Interviewer: A phenylalanine on the target's N-terminal strand sits among several aromatic side chains from the binder. The target is an EAL domain-containing protein from Enterobacterales, possibly just one domain of it, and the binder is a 73-residue minibinder.

The target sequence is: MLRLNFQVSCKFRCEPIYSIGGSLHAVEVLTSFEGGYAGGKMEPQKFISSLDTKSKRELLLAQLTEINAQSLFFKNNKLLCSLNIDQSMAIMILEDHDVQEIIEKNDFIRLEISERFPKIDKTEGNIILDALAEKYELWLDDYGTDFSNINTLKNTKFESVKIDKKFFWENGNSVMWASILDNISQHCASIIVEGVETGTQLRSLKYSGVSCVQGFLFPSVPLDDIEILMPKKGYYNL

The starting design is: GTVVLSDELTFEAPEFTDELVQRIIREALDKYVGLFNGDPDDEDVEYTYNTTITRYPDGDVDVNINFRVYRRQ

The predicted pose of the binder on its target:
Amino acid sequence: MLRLNFQVSCKFRCEPIYSIGGSLHAVEVLTSFEGGYAGGKMEPQKFISSLDTKSKRELLLAQLTEINAQSLFFKNNKLLCSLNIDQSMAIMILEDHDVQEIIEKNDFIRLEISERFPKIDKTEGNIILDALAEKYELWLDDYGTDFSNINTLKNTKFESVKIDKKFFWENGNSVMWASILDNISQHCASIIVEGVETGTQLRSLKYSGVSCVQGFLFPSVPLDDIEILMPKKGYYNL
Amino acid sequence: GTVVLSDELTFEAPEFTDELVQRIIREALDKYVGLFNGDPDDEDVEYTYNTTITRYPDGDVDVNINFRVYRRQ
């Protein structure tokens, strides 16, 4: 028998999510593969999605363990922490006691669910997603990458909806933008816009009913150094 | 801190010749490199691999590939 073990080093980074009023609201925890590249653009999602169940469990536990090490920072500053969950990780959260223990100790954790989650928009629904939504607070990610998104919001309760950066770039100056936001708000009051890279984009969102913003205008930091985000006031620096 | 992610593949053969082992390594690297997509606009990023092969008396083989990302220059 030949056993082949592939290993890669990674670190976790925090992308800040600011309220439209300028206060730090949350961070998104992202996996950065070794290389120390600032900006966090090069996240090899194909590799993560290809991991077997054991390796995905180790990744999920590593993320949760490092988030838990920052638990007092999140709790003292009333900050939320979102974590990206695919279907196999959702099953682990529902069934694995070691995973559940860390999440339940840290009530500031939010589970980000991609629009591409299996059957998320189907009338029959997804029993795994339904079970997850009964126990945990969910955020919908990548809104606008599929035209059936309103069915997704009807099927499952989400605390927040994250509008994809490409969708924002294509539609954010459209006369339809206000109607798009209004349709979302009928199902979910908290709207986060991704891909805010300029002060002009930020100003265009200020009175639109958007709750929070994220993007390269607001640089990421290592999870180990999360205090960098709040050295003074918890406001974004423009 | 730094976290190490791992993935394991297993192979069966009557004999693990040096040629077969090297073919298995090349095919695994092609798979894993294909799963890592660098920023096409960032030519300063380099991907490297270190491979360790251990052969046992019973004919079993262990292969360890350590994938690393470096900023060039």

How do they meet?

Designer: The structures here are predicted, and every verdict on binding is computed from them rather than measured. That phenylalanine is target Phe6, surrounded by binder Tyr32, Phe36, Ile65 and Phe67. The binder's first and third strands pair with either edge of the target strand, while its helix covers the side chains. Each variant is compared with the baseline, the best design so far.

Interviewer: Binder Leu35, in the helix, rests against target Lys46, Phe47 and Ser50. What does L35Q do?

Designer: It is computed to be strongly unfavorable, and no reliable binding pose emerges. Glutamine probably makes a poor substitute because it brings a polar amide to an aromatic ring and the hydrocarbon stem of a lysine.

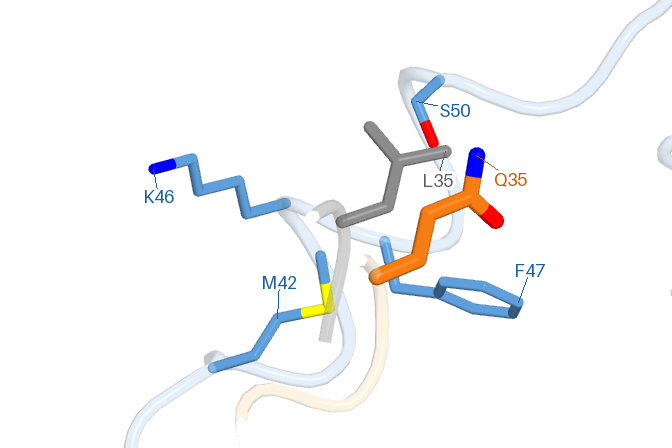
Binder edit L35Q, with the old side chain in gray, the new one in orange, and target Met42, Lys46, Phe47 and Ser50 in blue. Throughout, dashed lines are the polar contacts of just the one model drawn; the description keeps to bonds found in a majority of the models.

Interviewer: In the first strand, binder Leu9 pairs through its backbone with target Leu4. How about L9F?

Designer: That edit is computed to be unfavorable. The binder's placement becomes uncertain, so I can only infer that a rigid ring is too bulky beside the paired strands.

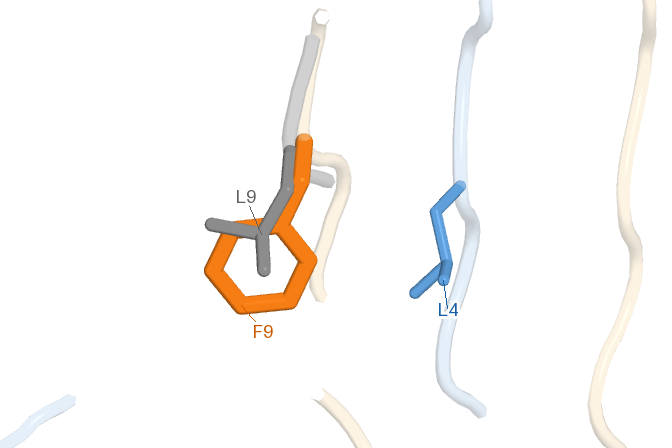
L9F near target Leu4, with the variant laid onto the baseline's pose.

Interviewer: Binder Val61, in the third strand, forms backbone hydrogen bonds with target Met1 and Arg3 and touches Leu2. What happens with V61S?

Designer: The computed effect is strongly unfavorable, with no dependable pose. Serine favors strands less than valine and offers little nonpolar surface, so both pairing and packing may suffer.

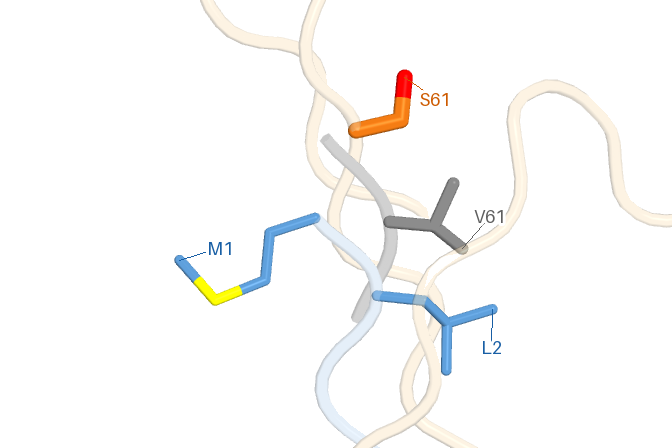
V61S superimposed on the baseline's pose, beside target Met1 and Leu2.

Interviewer: Binder Val21 reaches that same target Leu2 from the helix. And V21L?

Designer: It is computed to be highly unfavorable, and the complex is no longer clearly defined. Both residues are hydrophobic, which suggests a problem of shape: the longer leucine may crowd its neighbors.

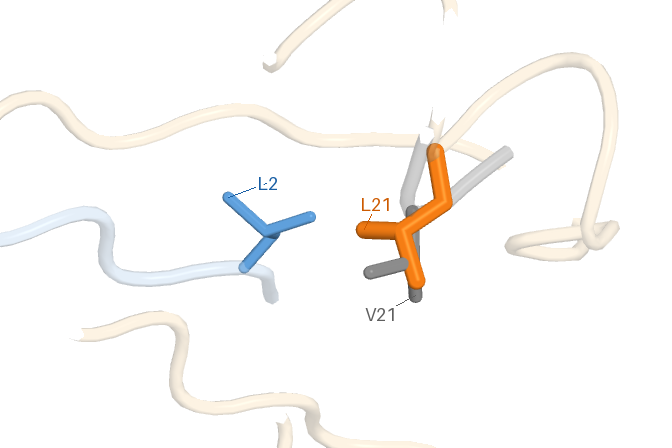
V21L shown with target Leu2.

Interviewer: Back at binder Leu9, the backbone partner of target Leu4, what does L9G give?

Designer: A large unfavorable change in the prediction, without a trustworthy pose. Glycine can form the same backbone bonds in principle, but its flexibility and lack of a side chain probably destabilize the strand.

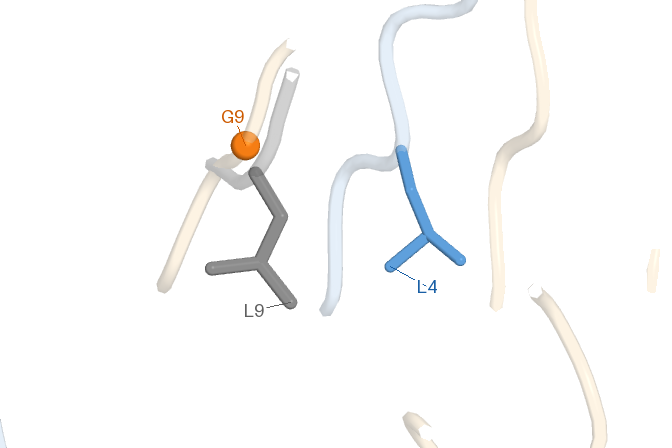
L9G and target Leu4, with the variant overlaid on the baseline's pose.

Interviewer: Binder Glu12 lies in a loop against target Met1. How does E12R fare?

Designer: The charge reversal is computed to be unfavorable, so the starting design remains the baseline. The pose is too uncertain for contacts to explain this, though a positive charge might be unwelcome near the target's amino terminus.

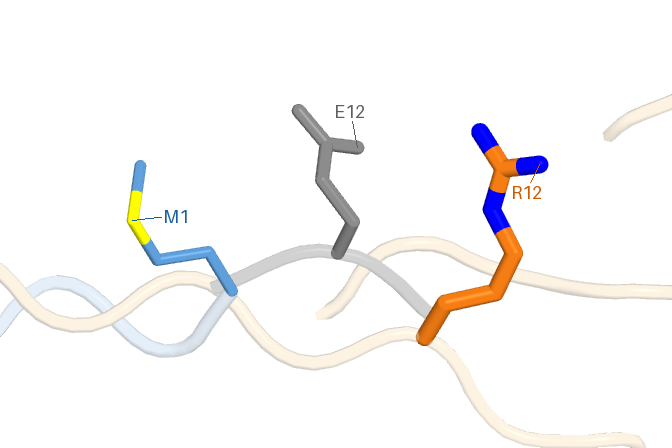
E12R next to target Met1.

Interviewer: Binder Asp7, in the first strand, pairs with the backbone of target Phe6 and sits close to target Asp52. What about D7Q?

Designer: This variant is computed to be strongly favorable and becomes the baseline. The glutamine keeps the strand pairing, hydrogen-bonds to the backbone of target Ser50 and Asp52, and leans on Leu51, although binder Phe36 loses contact with target Phe6. The gain likely comes from replacing repulsion between like charges with a longer, neutral hydrogen-bond donor.

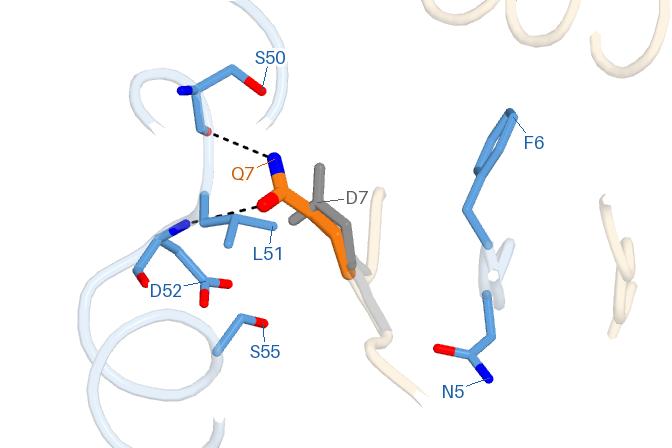
D7Q among target Asn5, Phe6, Ser50, Leu51, Asp52 and Ser55.

Interviewer: On the same strand, binder Val4 touches the target's Gln7. What comes of V4I?

Designer: It is computed to be about neutral, so valine stays. Isoleucine also reaches target Ser9, and binder Phe36 gains a backbone hydrogen bond to target Lys41, while binder Gln7 loses its bond to target Ser50. These shifts may offset one another or simply matter little.

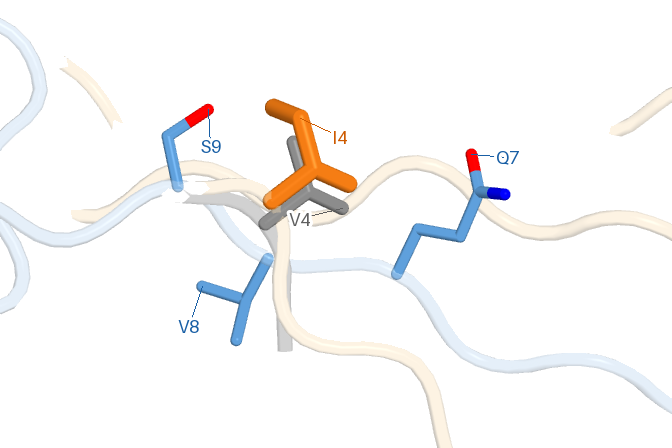
V4I alongside target Gln7, Val8 and Ser9.

Interviewer: Binder Arg71, in the loop at the C-terminus, only grazes target Tyr37. What does R71E do?

Designer: The edit is computed to be favorable and joins D7Q in the baseline. The glutamate lightly brushes target Lys41, binder Val69 gains contact with target Phe33, and binder Gln7 loses its bond to target Ser50. A negative charge plausibly suits the nearby lysine better, though no salt bridge appears.

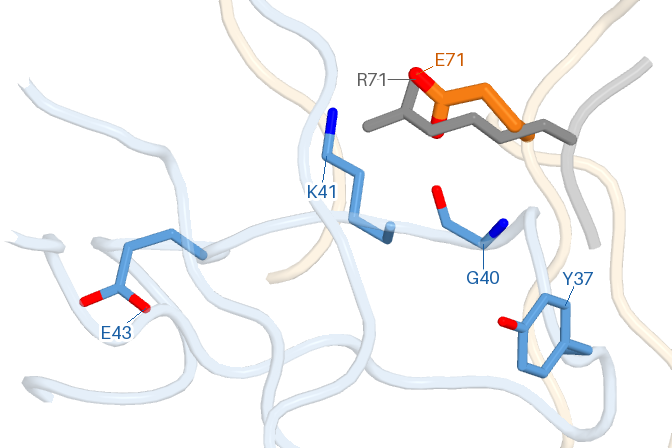
R71E with target Tyr37, Gly40, Lys41 and Glu43.

Interviewer: Binder Asn37, in the loop after the helix, makes marginal contact with target Lys46. And N37R?

Designer: The prediction is essentially unchanged, and the edit is not kept. Arginine finds no lasting partner, perhaps because it faces solvent. Elsewhere, binder Gln7 and Glu71 bond to the backbone of target Ser50 and Lys41 respectively, and binder Phe67 meets target Val8, without net benefit.

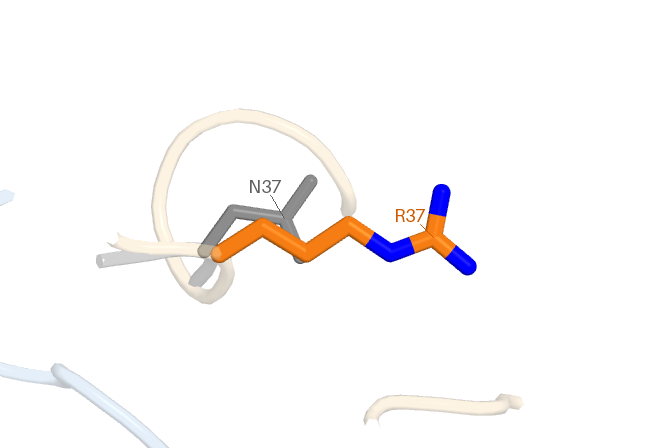
N37R, with no target residue near enough to be drawn.

Interviewer: In this baseline, binder Leu9 packs against target Leu4 as well as pairing with it. How does L9V compare?

Designer: It is computed to be roughly neutral, and leucine stays. Valine keeps the backbone pairing but gives up the packing. Taken with phenylalanine and glycine, this suggests that the position needs a medium-sized side chain that supports the strand more than it needs that particular contact.

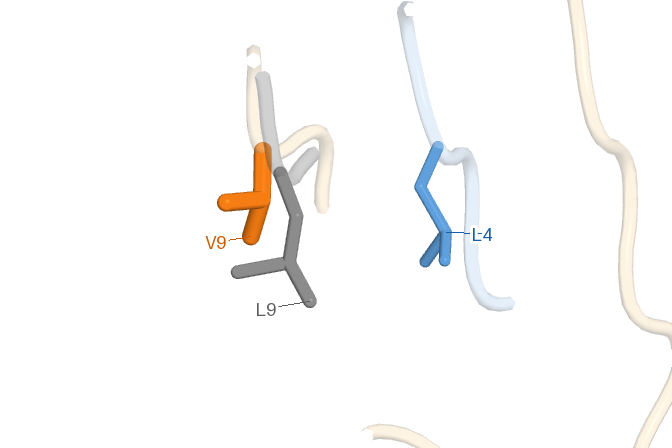
L9V beside target Leu4.

Interviewer: Binder Phe67, in the third strand, lies against target Phe6 and pairs with the backbone of target Gln7. What about F67I?

Designer: That is computed to be strongly unfavorable. Isoleucine retains both interactions, and binder Asp42 even gains contact with target Lys41, so the contacts alone don't explain it. Possibly the flat ring fills the aromatic cluster in a way a branched side chain cannot.

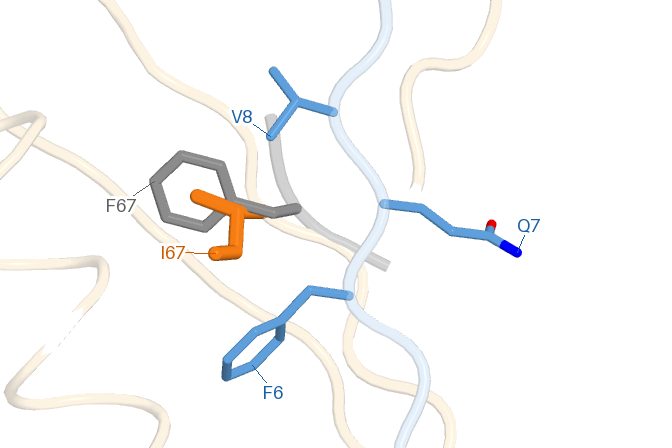
F67I with target Phe6, Gln7 and Val8.

Interviewer: Early in the first strand, binder Val3 pairs with target Cys10 and touches Phe12. What is the effect of V3T?

Designer: Markedly unfavorable, as computed. Threonine keeps the backbone pairing, but its side chain meets target Cys10 and Ala62 instead of Phe12. It is nearly the same shape as valine, so the likely cost is putting a hydroxyl into a nonpolar pocket.

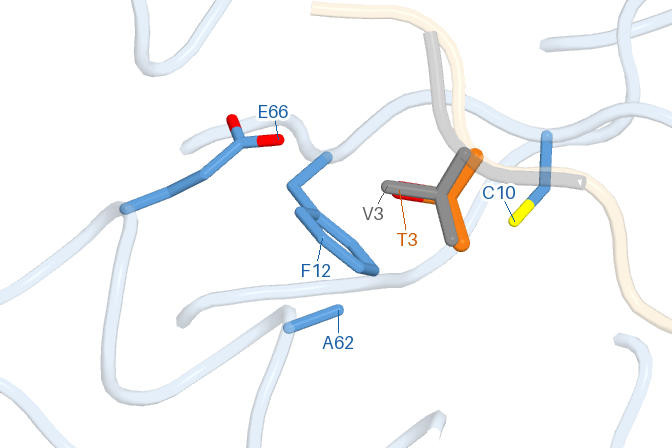
V3T near target Cys10, Phe12, Ala62 and Glu66.

Interviewer: Binder Lys31, in the helix, has no consistent contact with the target. What does K31Y bring?

Designer: No appreciable computed change, so lysine remains. Tyrosine just skims target Ser50, and the position is probably too peripheral for a ring to add much.

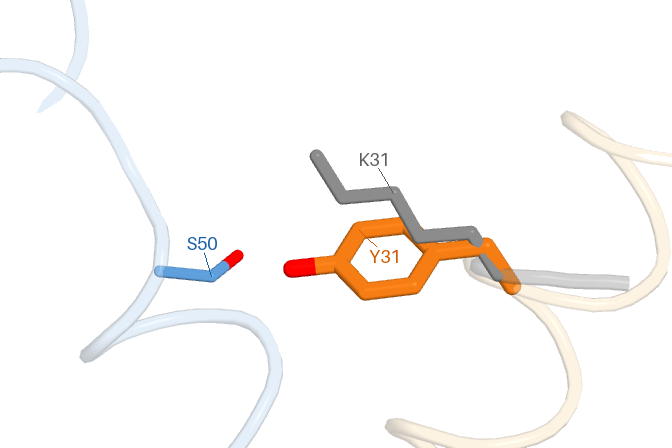
K31Y shown with target Ser50.

Interviewer: Returning to binder Val3, with its backbone bond to target Cys10 and its contact with Phe12, how does V3L fare?

Designer: Leucine is computed to be unfavorable. The pairing holds, but the side chain leaves target Phe12 for Glu58, Leu59 and Ala62 on a target helix. Binder Glu8 loses contact with target Arg3, while binder Val45 picks up target Ala38. With the threonine result, I infer that this pocket prefers something both compact and nonpolar.

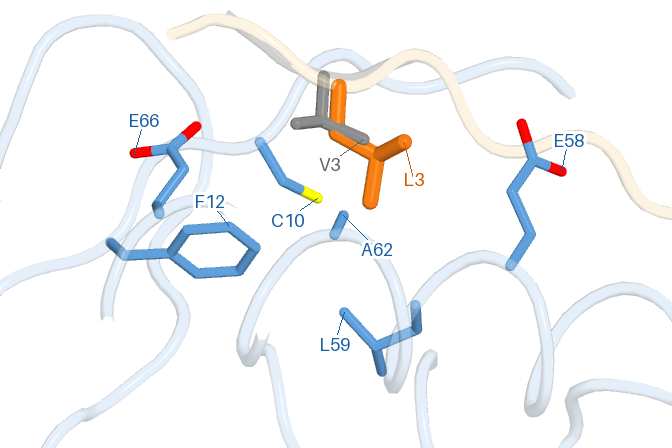
V3L among target Cys10, Phe12, Glu58, Leu59, Ala62 and Glu66.

Interviewer: Binder Ala28, in the helix, sits against target Leu4. What happens with A28T?

Designer: It is computed to be favorable and is carried into the baseline. Threonine touches the same target Leu4 and gains no new partner, so the reason is unclear. Its extra bulk may fill the space beside that leucine more snugly.

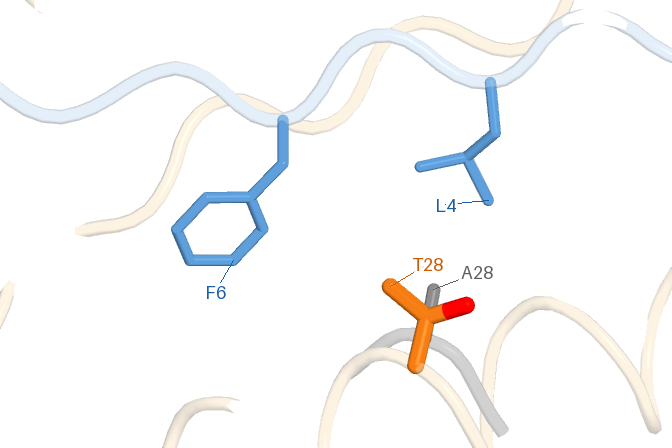
A28T beside target Leu4 and Phe6.

Interviewer: Binder Tyr70, in the third strand, brushes the target loop at Ala38, Gly39 and Gly40. And Y70W?

Designer: The computed outcome is about level with the baseline, so tyrosine stays. Tryptophan settles against target Gly35 and Gly40, but binder Phe36 and Val69 both lose target Lys41, and Val69 also loses target Phe33. The larger ring seems to trade one patch of packing for another.

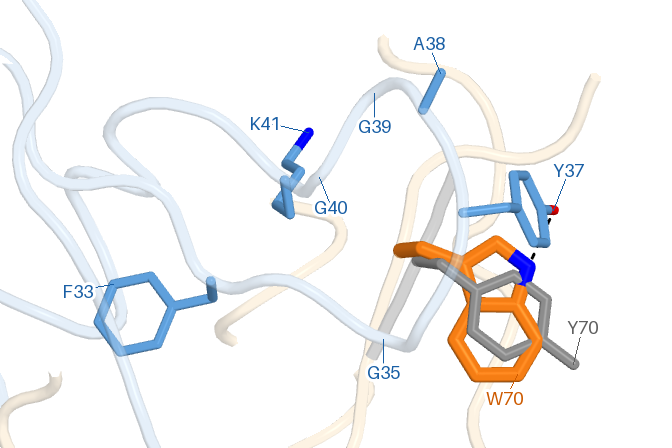
Y70W with target Phe33, Gly35, Tyr37, Ala38, Gly39, Gly40 and Lys41.

Interviewer: Which design comes out best overall?

Designer: D7Q/R71E/A28T, which is computed to be strongly favorable relative to the start and has a confidently predicted interface.

Its sequence is: GTVVLSQELTFEAPEFTDELVQRIIRETLDKYVGLFNGDPDDEDVEYTYNTTITRYPDGDVDVNINFRVYERQ

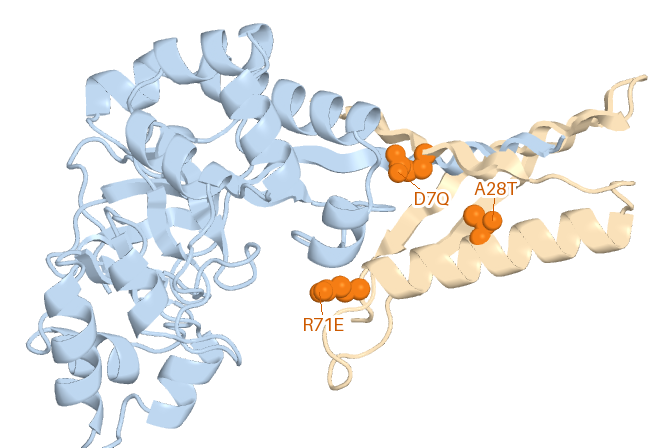
The whole final complex, with the target in pale blue, the binder in pale orange and the side chains changed by D7Q/R71E/A28T as orange spheres.

Interviewer: So what does this target want from a binder?

Designer: The predictions favor backbone pairing along both edges of its N-terminal strand, through binder positions 3, 5, 7, 9 and 11 on one side and 61, 63, 65 and 67 on the other. Over that framework they favor closely sized side chains. Binder Val21 and Val61 cover target Leu2, while threonine at 28 and leucine or valine at 9 sit by target Leu4. Binder Phe67 supplies a ring against target Phe6, binder Leu35 covers target Phe47, and binder Val3 fits beside target Cys10 and Phe12.

Among the polar positions, they favor a neutral hydrogen-bonding glutamine at binder 7, near target Asp52, and glutamate over arginine at binder 71, near target Lys41. The larger side chains tried at binder 4, 31, 37 and 70 bring no predicted gain.

The choices they disfavor on the binder are a negative charge at 7, arginine at 12, polar replacements at 3, 35 and 61, extra bulk at 3, 9 and 21, glycine at 9, and trading the ring at 67 for isoleucine.